The target is HesB, an iron-sulfur cluster assembly protein from Actinomadura, or possibly one domain of it. The binder, a 125-residue nanobody, sits against a site made mostly of beta strands and their neighbouring loops.

Target sequence: MLTLTDDAVTAISAMIAKPELPPRSGLRIAPREDDPESFFLILTSDPAPDDHVIDENGARIFLEPRAAKALADKSLHVRADGGGAIAFTLT

Starting nanobody: QVQLVESGGGVVQPGRSLRLSCAASGSLSYVNVVGWYRQAPGKQRELVASILNVGDITNYADSVKGRFTISRDNSKNTMYLQMNSLKPEDTAVYYCYAEVLELKRGGPSEEYYYWGQGTQVTVSS

Computed backbone of the complex, before any changes:
């Protein structure tokens, strides 16, 4: 199963905790059909029926089934870029 | 890939209405933000309206608030801009756009923007 680093948990929980968002919002990961090395990251209000759900200290990730399989041995990290924004990476 | 095609532009008199449509060839369910920019001759492209995938949260430029309404119909894979009480200063090429956030195995996540070809709106008496 995909694992989240502490930095990723912190970043994702802050992202989805915003009061203007629906209360069960999460970050959905789904594969890009025409590039198997790429995944869409989609902020969404609910998981799809077949999504695998990770909820770690308020960080909610919804994994499309093929993404769940493809990322099963990966770890999701976060780092700041030079502008104070964040970027996600996989290892 | 998301390909976007605008329609509904034209020439209208001040005070009239137009409805722009933006049809997508790919699923909009993978798009975080959809919206409209416009560009008048000699000016920079400016945001007109946007709508987030989550919560249907909308944002409007001050110059169009109360006159323009953005919406989306996921069953038709289409988004719309209803433009009421049109003014000559609304004359521009209108572009629909979609914002996608991608995560790659070999690198950091990146934001990508997909643009339509544009549709001309002309408001003149």
């Amino acid at each position: 199963m995909l694992t989240l680093t502490d930095d990723a948990v912190t970043a994702i929980s802050a992202m989805i905790a915003k009061p203007e968002l629906p209360p069960r919002s999460g970050l959905r990961i789904a594969p890009r059909e025409d590039d198997p090395e790429s995944f869409f990251l989609i902020l969404t209000s609910d998981p799809a029926p077949d999504d695998h759900v990770i909820d770690e200290n308020g960080a909610r990730i919804f994994l499309e089934p093929r993404a769940a399989k493809a990322l099963a041995d990966k770890s999701l990290h976060v780092r700041a870029d030079g502008g104070g924004a964040i970027a996600f990476t996989l290892t | 890939q998301v390909q976007l095609v605008e329609s509904g532009g034209g020439v209208v008199q001040p005070g009239r209405s137009l409805r722009l449509s933006c049809a997508a060839s790919g699923s909009l369910s993978y798009v975080n933000v959809v919206g409209w920019y416009r560009q008048a001759p000699g000016k920079q492209r400016e945001l007109v309206a946007s709508i987030l995938n989550v919560g249907d949260i909308t944002n409007y430029a001050d110059s169009v608030k109360g006159r323009f309404t953005i919406s989306r119909d996921n069953s038709k894979n289409t988004m719309y801009l209803q433009m009421n009480s049109l003014k000559p200063e609304d004359t521009a090429v209108y572009y629909c756009y979609a914002e996608v956030l991608e995560l790659k195995r070999g690198g950091p996540s990146e934001e990508y923007y997909y643009w339509g070809q544009g549709t001309q709106v002309t408001v003149s008496s």

Every structure and binding effect described here is computed, and none is measured. Numbering runs sequentially along each chain, with no antibody scheme.

The nanobody's CDR3 loop forms backbone hydrogen bonds with the target's Glu37, Phe39, Leu41 and Phe88, while CDR1 and CDR2 meet the stretch from Phe40 to Ser45. Each trial makes substitutions in the running best, beginning with the starting design.

## Trial 1: positions 29 and 101

S29G with L101F is predicted to be a neutral change. The binder's Phe101 keeps leucine's backbone bond and packing with target Leu41, and also reaches target Phe88. Position 29 only grazes the target either way. The added aromatic contact brings no evident benefit, and the starting design stays.

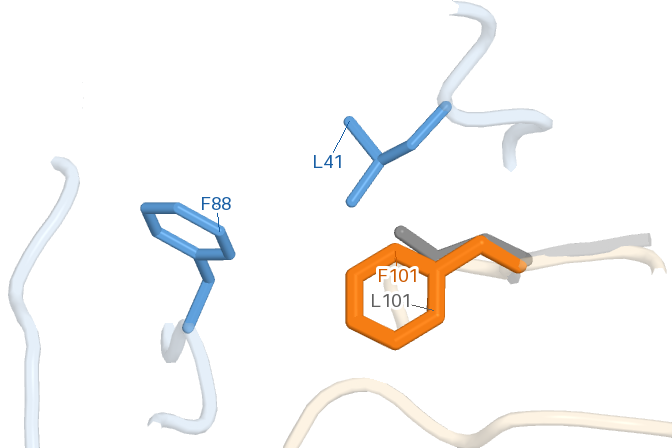
L101F beside target Leu41 and Phe88, with the old side chain gray, the new one orange and target residues blue. Each close-up shows one of several predicted models, with close polar atoms joined by dashes; the text counts only contacts that most of the models share.

## Trial 2: positions 30 and 103

With Y30M and L103F introduced, predicted affinity holds steady. The binder's Met30 keeps tyrosine's contact with target Phe40 but loses Ala30 and Ile42. Its Phe103 stays against target Leu41 and Leu90, trading Phe88 and Thr89 for Ile29 and Leu76. This greasy patch seems able to accommodate a ring, but neither substitution is kept.

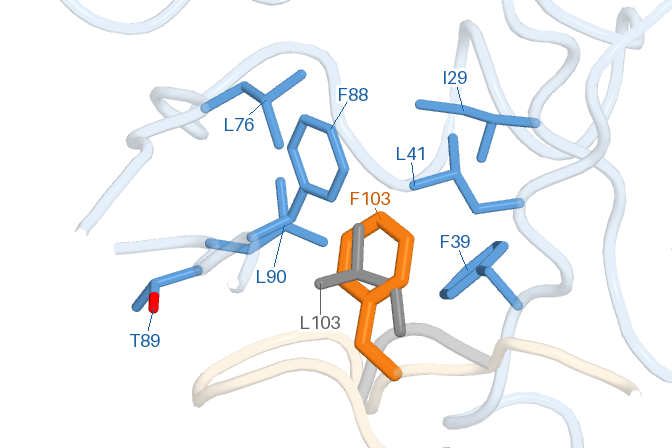
L103F with target Ile29, Leu41, Leu76, Phe88 and Leu90.

## Trial 3: positions 100, 103 and 109

Next come V100P, L103M and S109N, and the computed verdict is a large loss. The binder's Met103 still finds hydrophobic partners, but Pro100 loses valine's contact with target Phe40, and Asn109 gives up serine's packing and backbone pairing with target Phe88. Proline also restricts the backbone, which may disturb CDR3. All three are dropped.

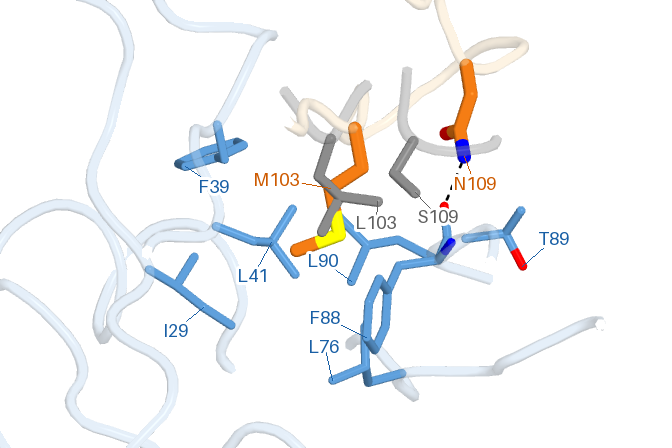
L103M and S109N with target Phe39, Leu41, Phe88 and Leu90.

## Trial 4: positions 32, 103 and 109

Against the running best, the N32F, L103F and S109Q variant loses on predicted affinity. The binder's Asn32 hydrogen-bonds to the backbone of target Leu41 and Leu43, whereas a phenylalanine side chain cannot and simply rests against Ile42. Gln109 loses backbone pairing with target Phe88. Since L103F also appears in a tie, these lost bonds are likelier culprits.

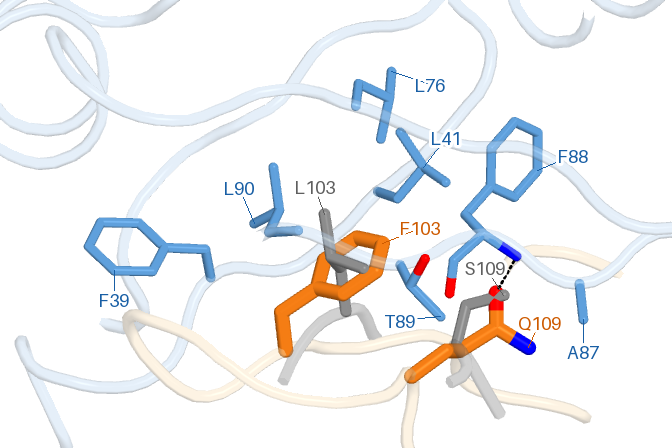
L103F and S109Q with target Leu41, Phe88 and Leu90.

## Trial 5: positions 104 and 109

K104T with S109N is predicted to make a worse binder. The shorter Thr104 loses lysine's hydrogen bond to target Ser38. Asn109 keeps its hydrogen bonds to target Phe88 this time, but leans on Ala87 instead, and the binder's Leu101 loses its packing against target Leu41. Either substitution could be responsible, and both are discarded.

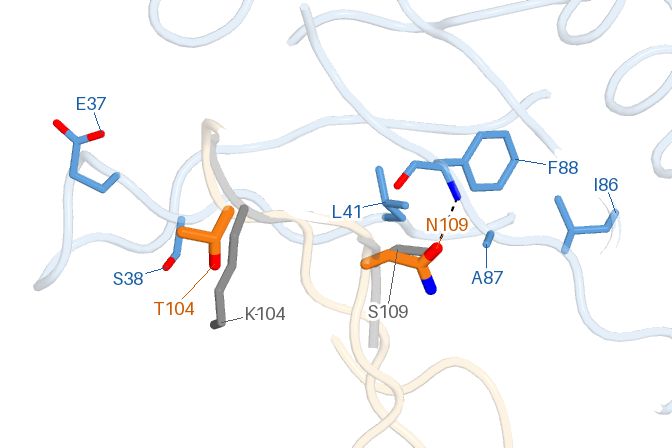
S109N and K104T with target Ser38, Ala87 and Phe88.

## Trial 6: positions 29 and 30

With S29A and Y30H introduced, predicted affinity rises. The binder's Ala29 skims target Ile42 as serine does, and the smaller ring of His30 retains only target Phe40 among tyrosine's partners. These contacts do not explain the gain, although the binder's Leu103 now also reaches target Ile29, Phe39 and Leu76. This becomes the running best.

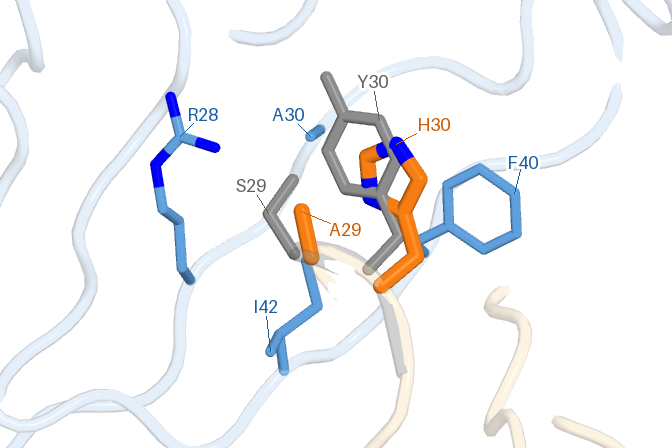
Y30H and S29A with target Ala30, Phe40 and Ile42.

## Trial 7: positions 29, 102 and 107

For A29S, E102L and G107T, the computed verdict is a gain. The binder's Leu102 gives up glutamate's salt bridge to target Arg32 but stays against Phe40. Leucine may suit that aromatic neighbour better, and exposed salt bridges often contribute little because water competes for both charges. Positions 29 and 107 remain peripheral. All three carry forward, with the credit unresolved.

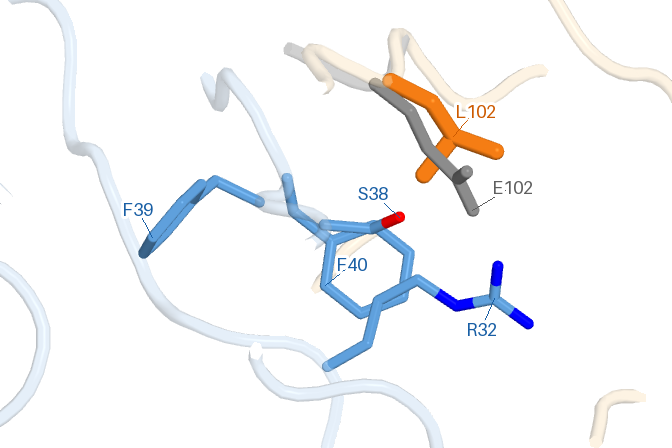
E102L with target Arg32 and Phe40.

## Trial 8: positions 34, 55 and 107

Against the running best, the V34I, G55A and T107G variant wins on predicted affinity. The binder's Ala55 brushes target Glu20, Leu21 and Pro22, where glycine brushes only Pro22. Position 34 stays off the interface and 107 at its margin. Elsewhere, the binder's Leu103 regains target Ile29 and Leu76, and Arg105 bonds to the backbone of target Pro36. The benefit may be indirect, and all three are kept.

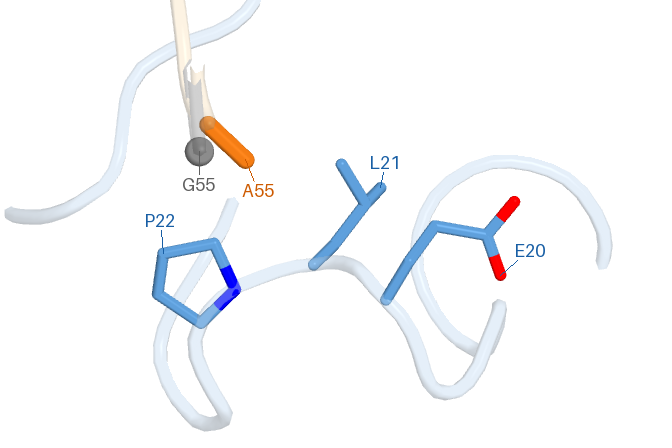
G55A with target Glu20, Leu21 and Pro22.

## Trial 9: positions 54, 102 and 103

V54A, L102R and L103R together are predicted to make a far worse binder. No reliable binding arrangement emerges, so only the old contacts offer clues. Arg103 would bring charge into the hydrophobic patch around target Leu41, Arg102 would face the like-charged target Arg32, and Ala54 would offer less surface to target Leu43 through Ser45. None is kept.

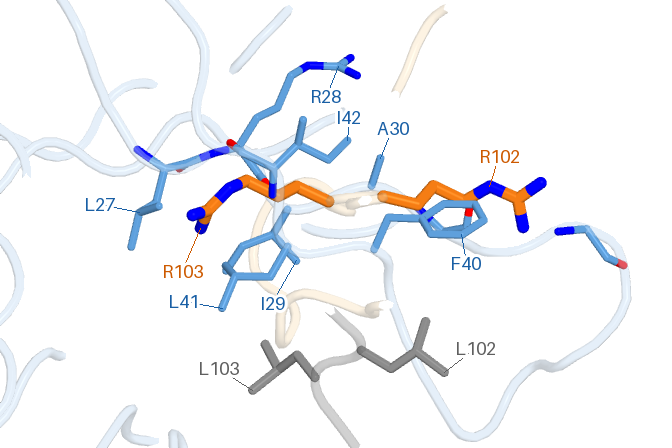
L103R and L102R laid onto the earlier design's pose, with target Ile29, Phe40 and Leu41.

## Trial 10: positions 101, 105 and 107

With L101W, R105L and G107Q introduced, predicted affinity is about unchanged. The binder's Trp101 keeps its hold on target Leu41 and swaps Phe88 for Leu43. Leu105 loses arginine's contacts with target Pro36 and Phe39 but reaches Leu90, which also pairs with the backbone of binder Gly106. Gln107 hardly engages. The exchanges appear to balance, so the running best stands.

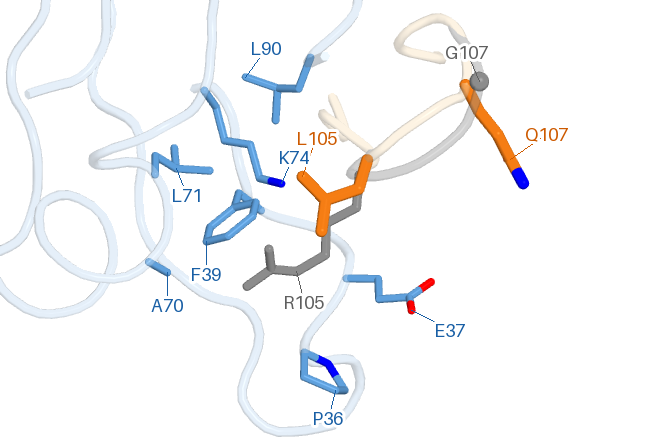
R105L and G107Q with target Pro36, Glu37, Phe39 and Leu90.

## Trial 11: positions 105 and 107

For R105L and G107Q alone, the computed verdict is neutral. The binder's Leu105 now leaves target Glu37 for Lys74 and Leu90, and Gly106 again pairs with target Leu90. This bend of CDR3 seems to have several comparable arrangements, and the matching outcomes suggest that L101W makes little difference. The pair is not kept.

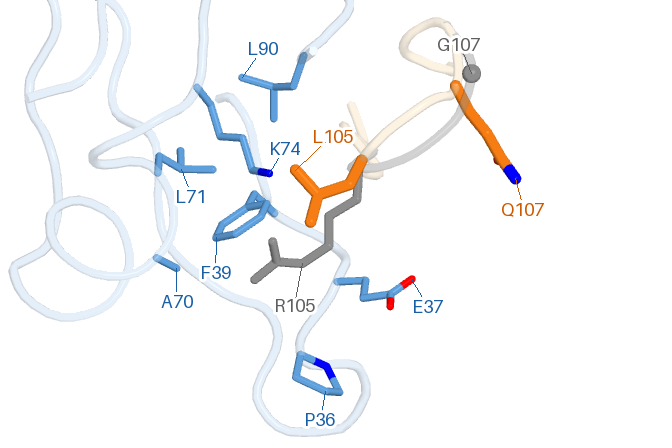
R105L and G107Q with target Glu37, Lys74 and Leu90.

## Trial 12: positions 54, 102 and 109

Against the running best, the V54W, L102A and S109N variant loses heavily on predicted affinity. The binder's bulky Trp54 trades target Leu43 and Ser45 for Ile42, while Ala102 looks too short to cover target Phe40. Asn109 loses serine's side-chain bond to target Phe88, and binder Asn32 loses its bond to target Leu41. Several anchors slip at once, and the variant is dropped.

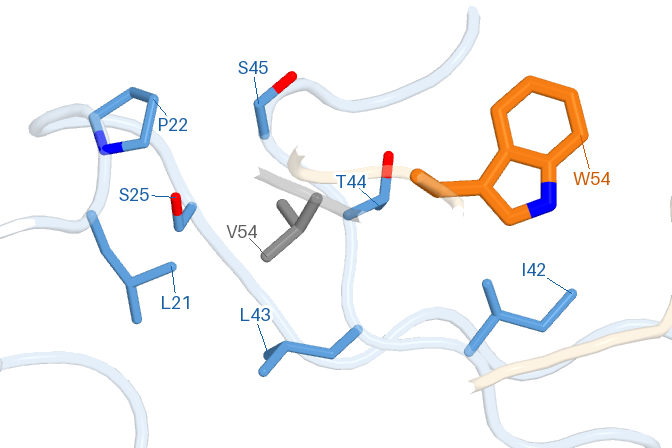
V54W with target Ile42, Leu43, Thr44 and Ser45.

## Trial 13: positions 101 and 109

L101G with S109P is predicted to weaken binding. The binder's Gly101 keeps the backbone bond to target Leu41 but has no side chain to set against Leu41 or Phe88. Pro109, lacking both a backbone NH and a hydroxyl, loses serine's hydrogen bonds to target Phe88. Both plausibly hurt, and neither is kept.

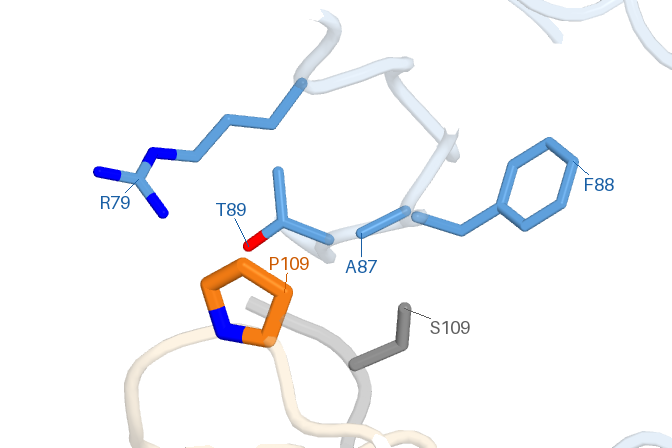
S109P with target Ala87, Phe88 and Thr89.

## Trial 14: positions 52, 103 and 104

With L52A, L103W and K104N introduced, predicted affinity falls sharply. The binder's Trp103 retains all of leucine's partners and adds a bond to target Phe88, but the nanobody shifts and its Arg105 loses bonds to target Pro36 and Glu37. Ala52 no longer reaches target Leu43, while position 104 stays marginal. Tryptophan may be crowding the patch despite its extra contacts. The running best stays.

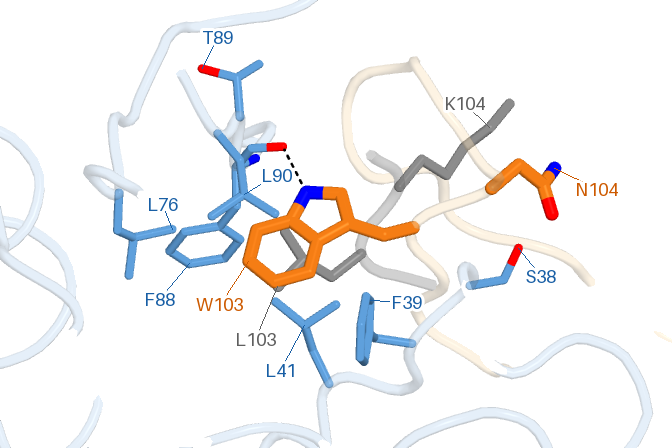
L103W and K104N with target Ser38, Phe39, Leu41 and Phe88.

## Trial 15: positions 29, 108 and 109

For S29L, P108V and S109T, the computed verdict is a large loss. The binder's Leu29 remains peripheral, and Val108 gains packing against target Thr89. Thr109 has a hydroxyl yet loses serine's side-chain bond to target Phe88, and binder Leu101 loses its packing. Swapping proline and serine for branched residues may reshape CDR3. The variant is discarded.

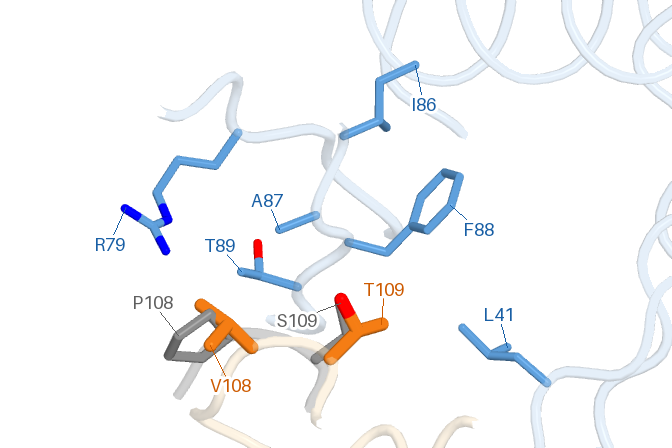
S109T and P108V with target Ala87, Phe88 and Thr89.

## Trial 16: positions 30, 52 and 101

Against the running best, the H30L, L52I and L101F variant loses badly on predicted affinity. The binder's Leu30 gives up histidine's packing against target Phe40 and Ile42. Ile52 loses target Leu43, suggesting that shape matters there as well as greasiness. Phe101 loses target Phe88, though its earlier tie points suspicion toward the other two. None carries forward.

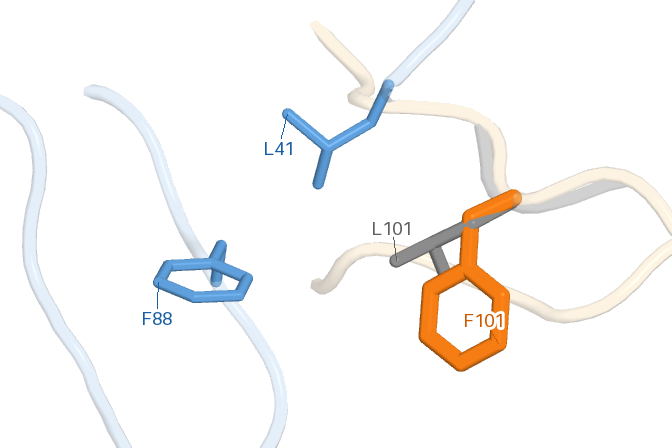
L101F with target Leu41 and Phe88.

## Trial 17: positions 55, 101 and 105

A55Y, L101F and R105K together are predicted to make a worse binder. The binder's Tyr55 gains broad packing and hydrogen bonds to target Ser25 and Thr44, but neighbouring Val54 loses target Leu43 and Ser45, so tyrosine may be displacing a useful contact. Phe101 matches leucine's contacts, and Lys105 loses arginine's bond to target Pro36. These are dropped too.

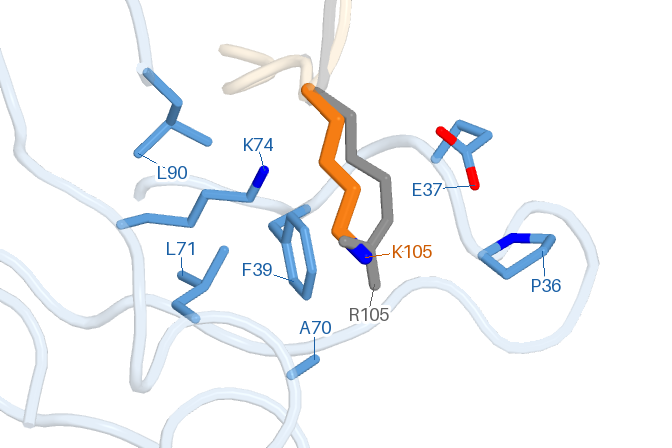
R105K with target Pro36, Glu37 and Phe39.

## What this target wants

The overall best is the design from trial 8, which differs from the start by Y30H, V34I, G55A and E102L. It is predicted to bind far better than the starting design, with a confidently modelled interface.

Final nanobody: QVQLVESGGGVVQPGRSLRLSCAASGSLSHVNVIGWYRQAPGKQRELVASILNVADITNYADSVKGRFTISRDNSKNTMYLQMNSLKPEDTAVYYCYAEVLLLKRGGPSEEYYYWGQGTQVTVSS

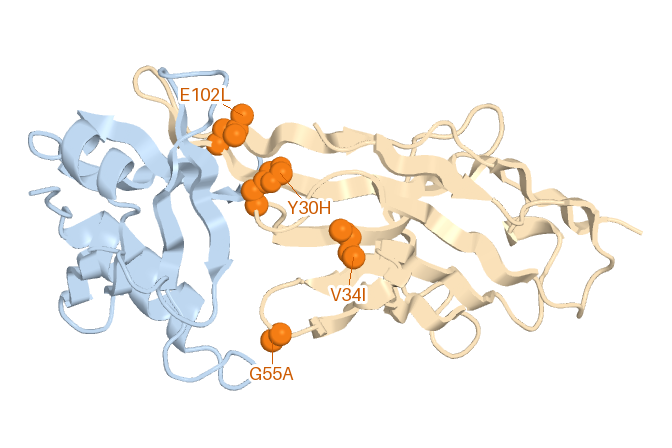
The final complex, with the target pale blue, the binder pale orange and side chains that differ from the start as orange spheres.

The predictions favor a CDR3 that pairs with the target's backbone and covers its hydrophobic strands with medium-sized side chains. Binder Val100 and Leu102 cover target Phe40, Leu101 meets Leu41 and Phe88, and Leu103 fills the patch lined by Ile29, Leu41, Leu76 and Leu90. Some aromatics are tolerated at 101 and 103, without a predicted gain, while 105 and 107 appear adaptable.

They also favor compact polar residues facing the target's backbone: binder Asn32 for target Leu41 and Leu43, and binder Ser109 for target Phe88. Every variant that replaces Ser109 fares worse, though none changes it alone. Elsewhere on the binder, the preferred set is histidine at 30, leucine at 52, valine at 54 and a small residue at 55.

Because substitutions come in groups, the warnings are inferences. The predictions argue against positive charge at binder positions 102 and 103, proline at 100 or 109, trimming the hydrophobic anchors to alanine or glycine, and bulky rings at 54 or 55 that gain contacts at the expense of existing ones.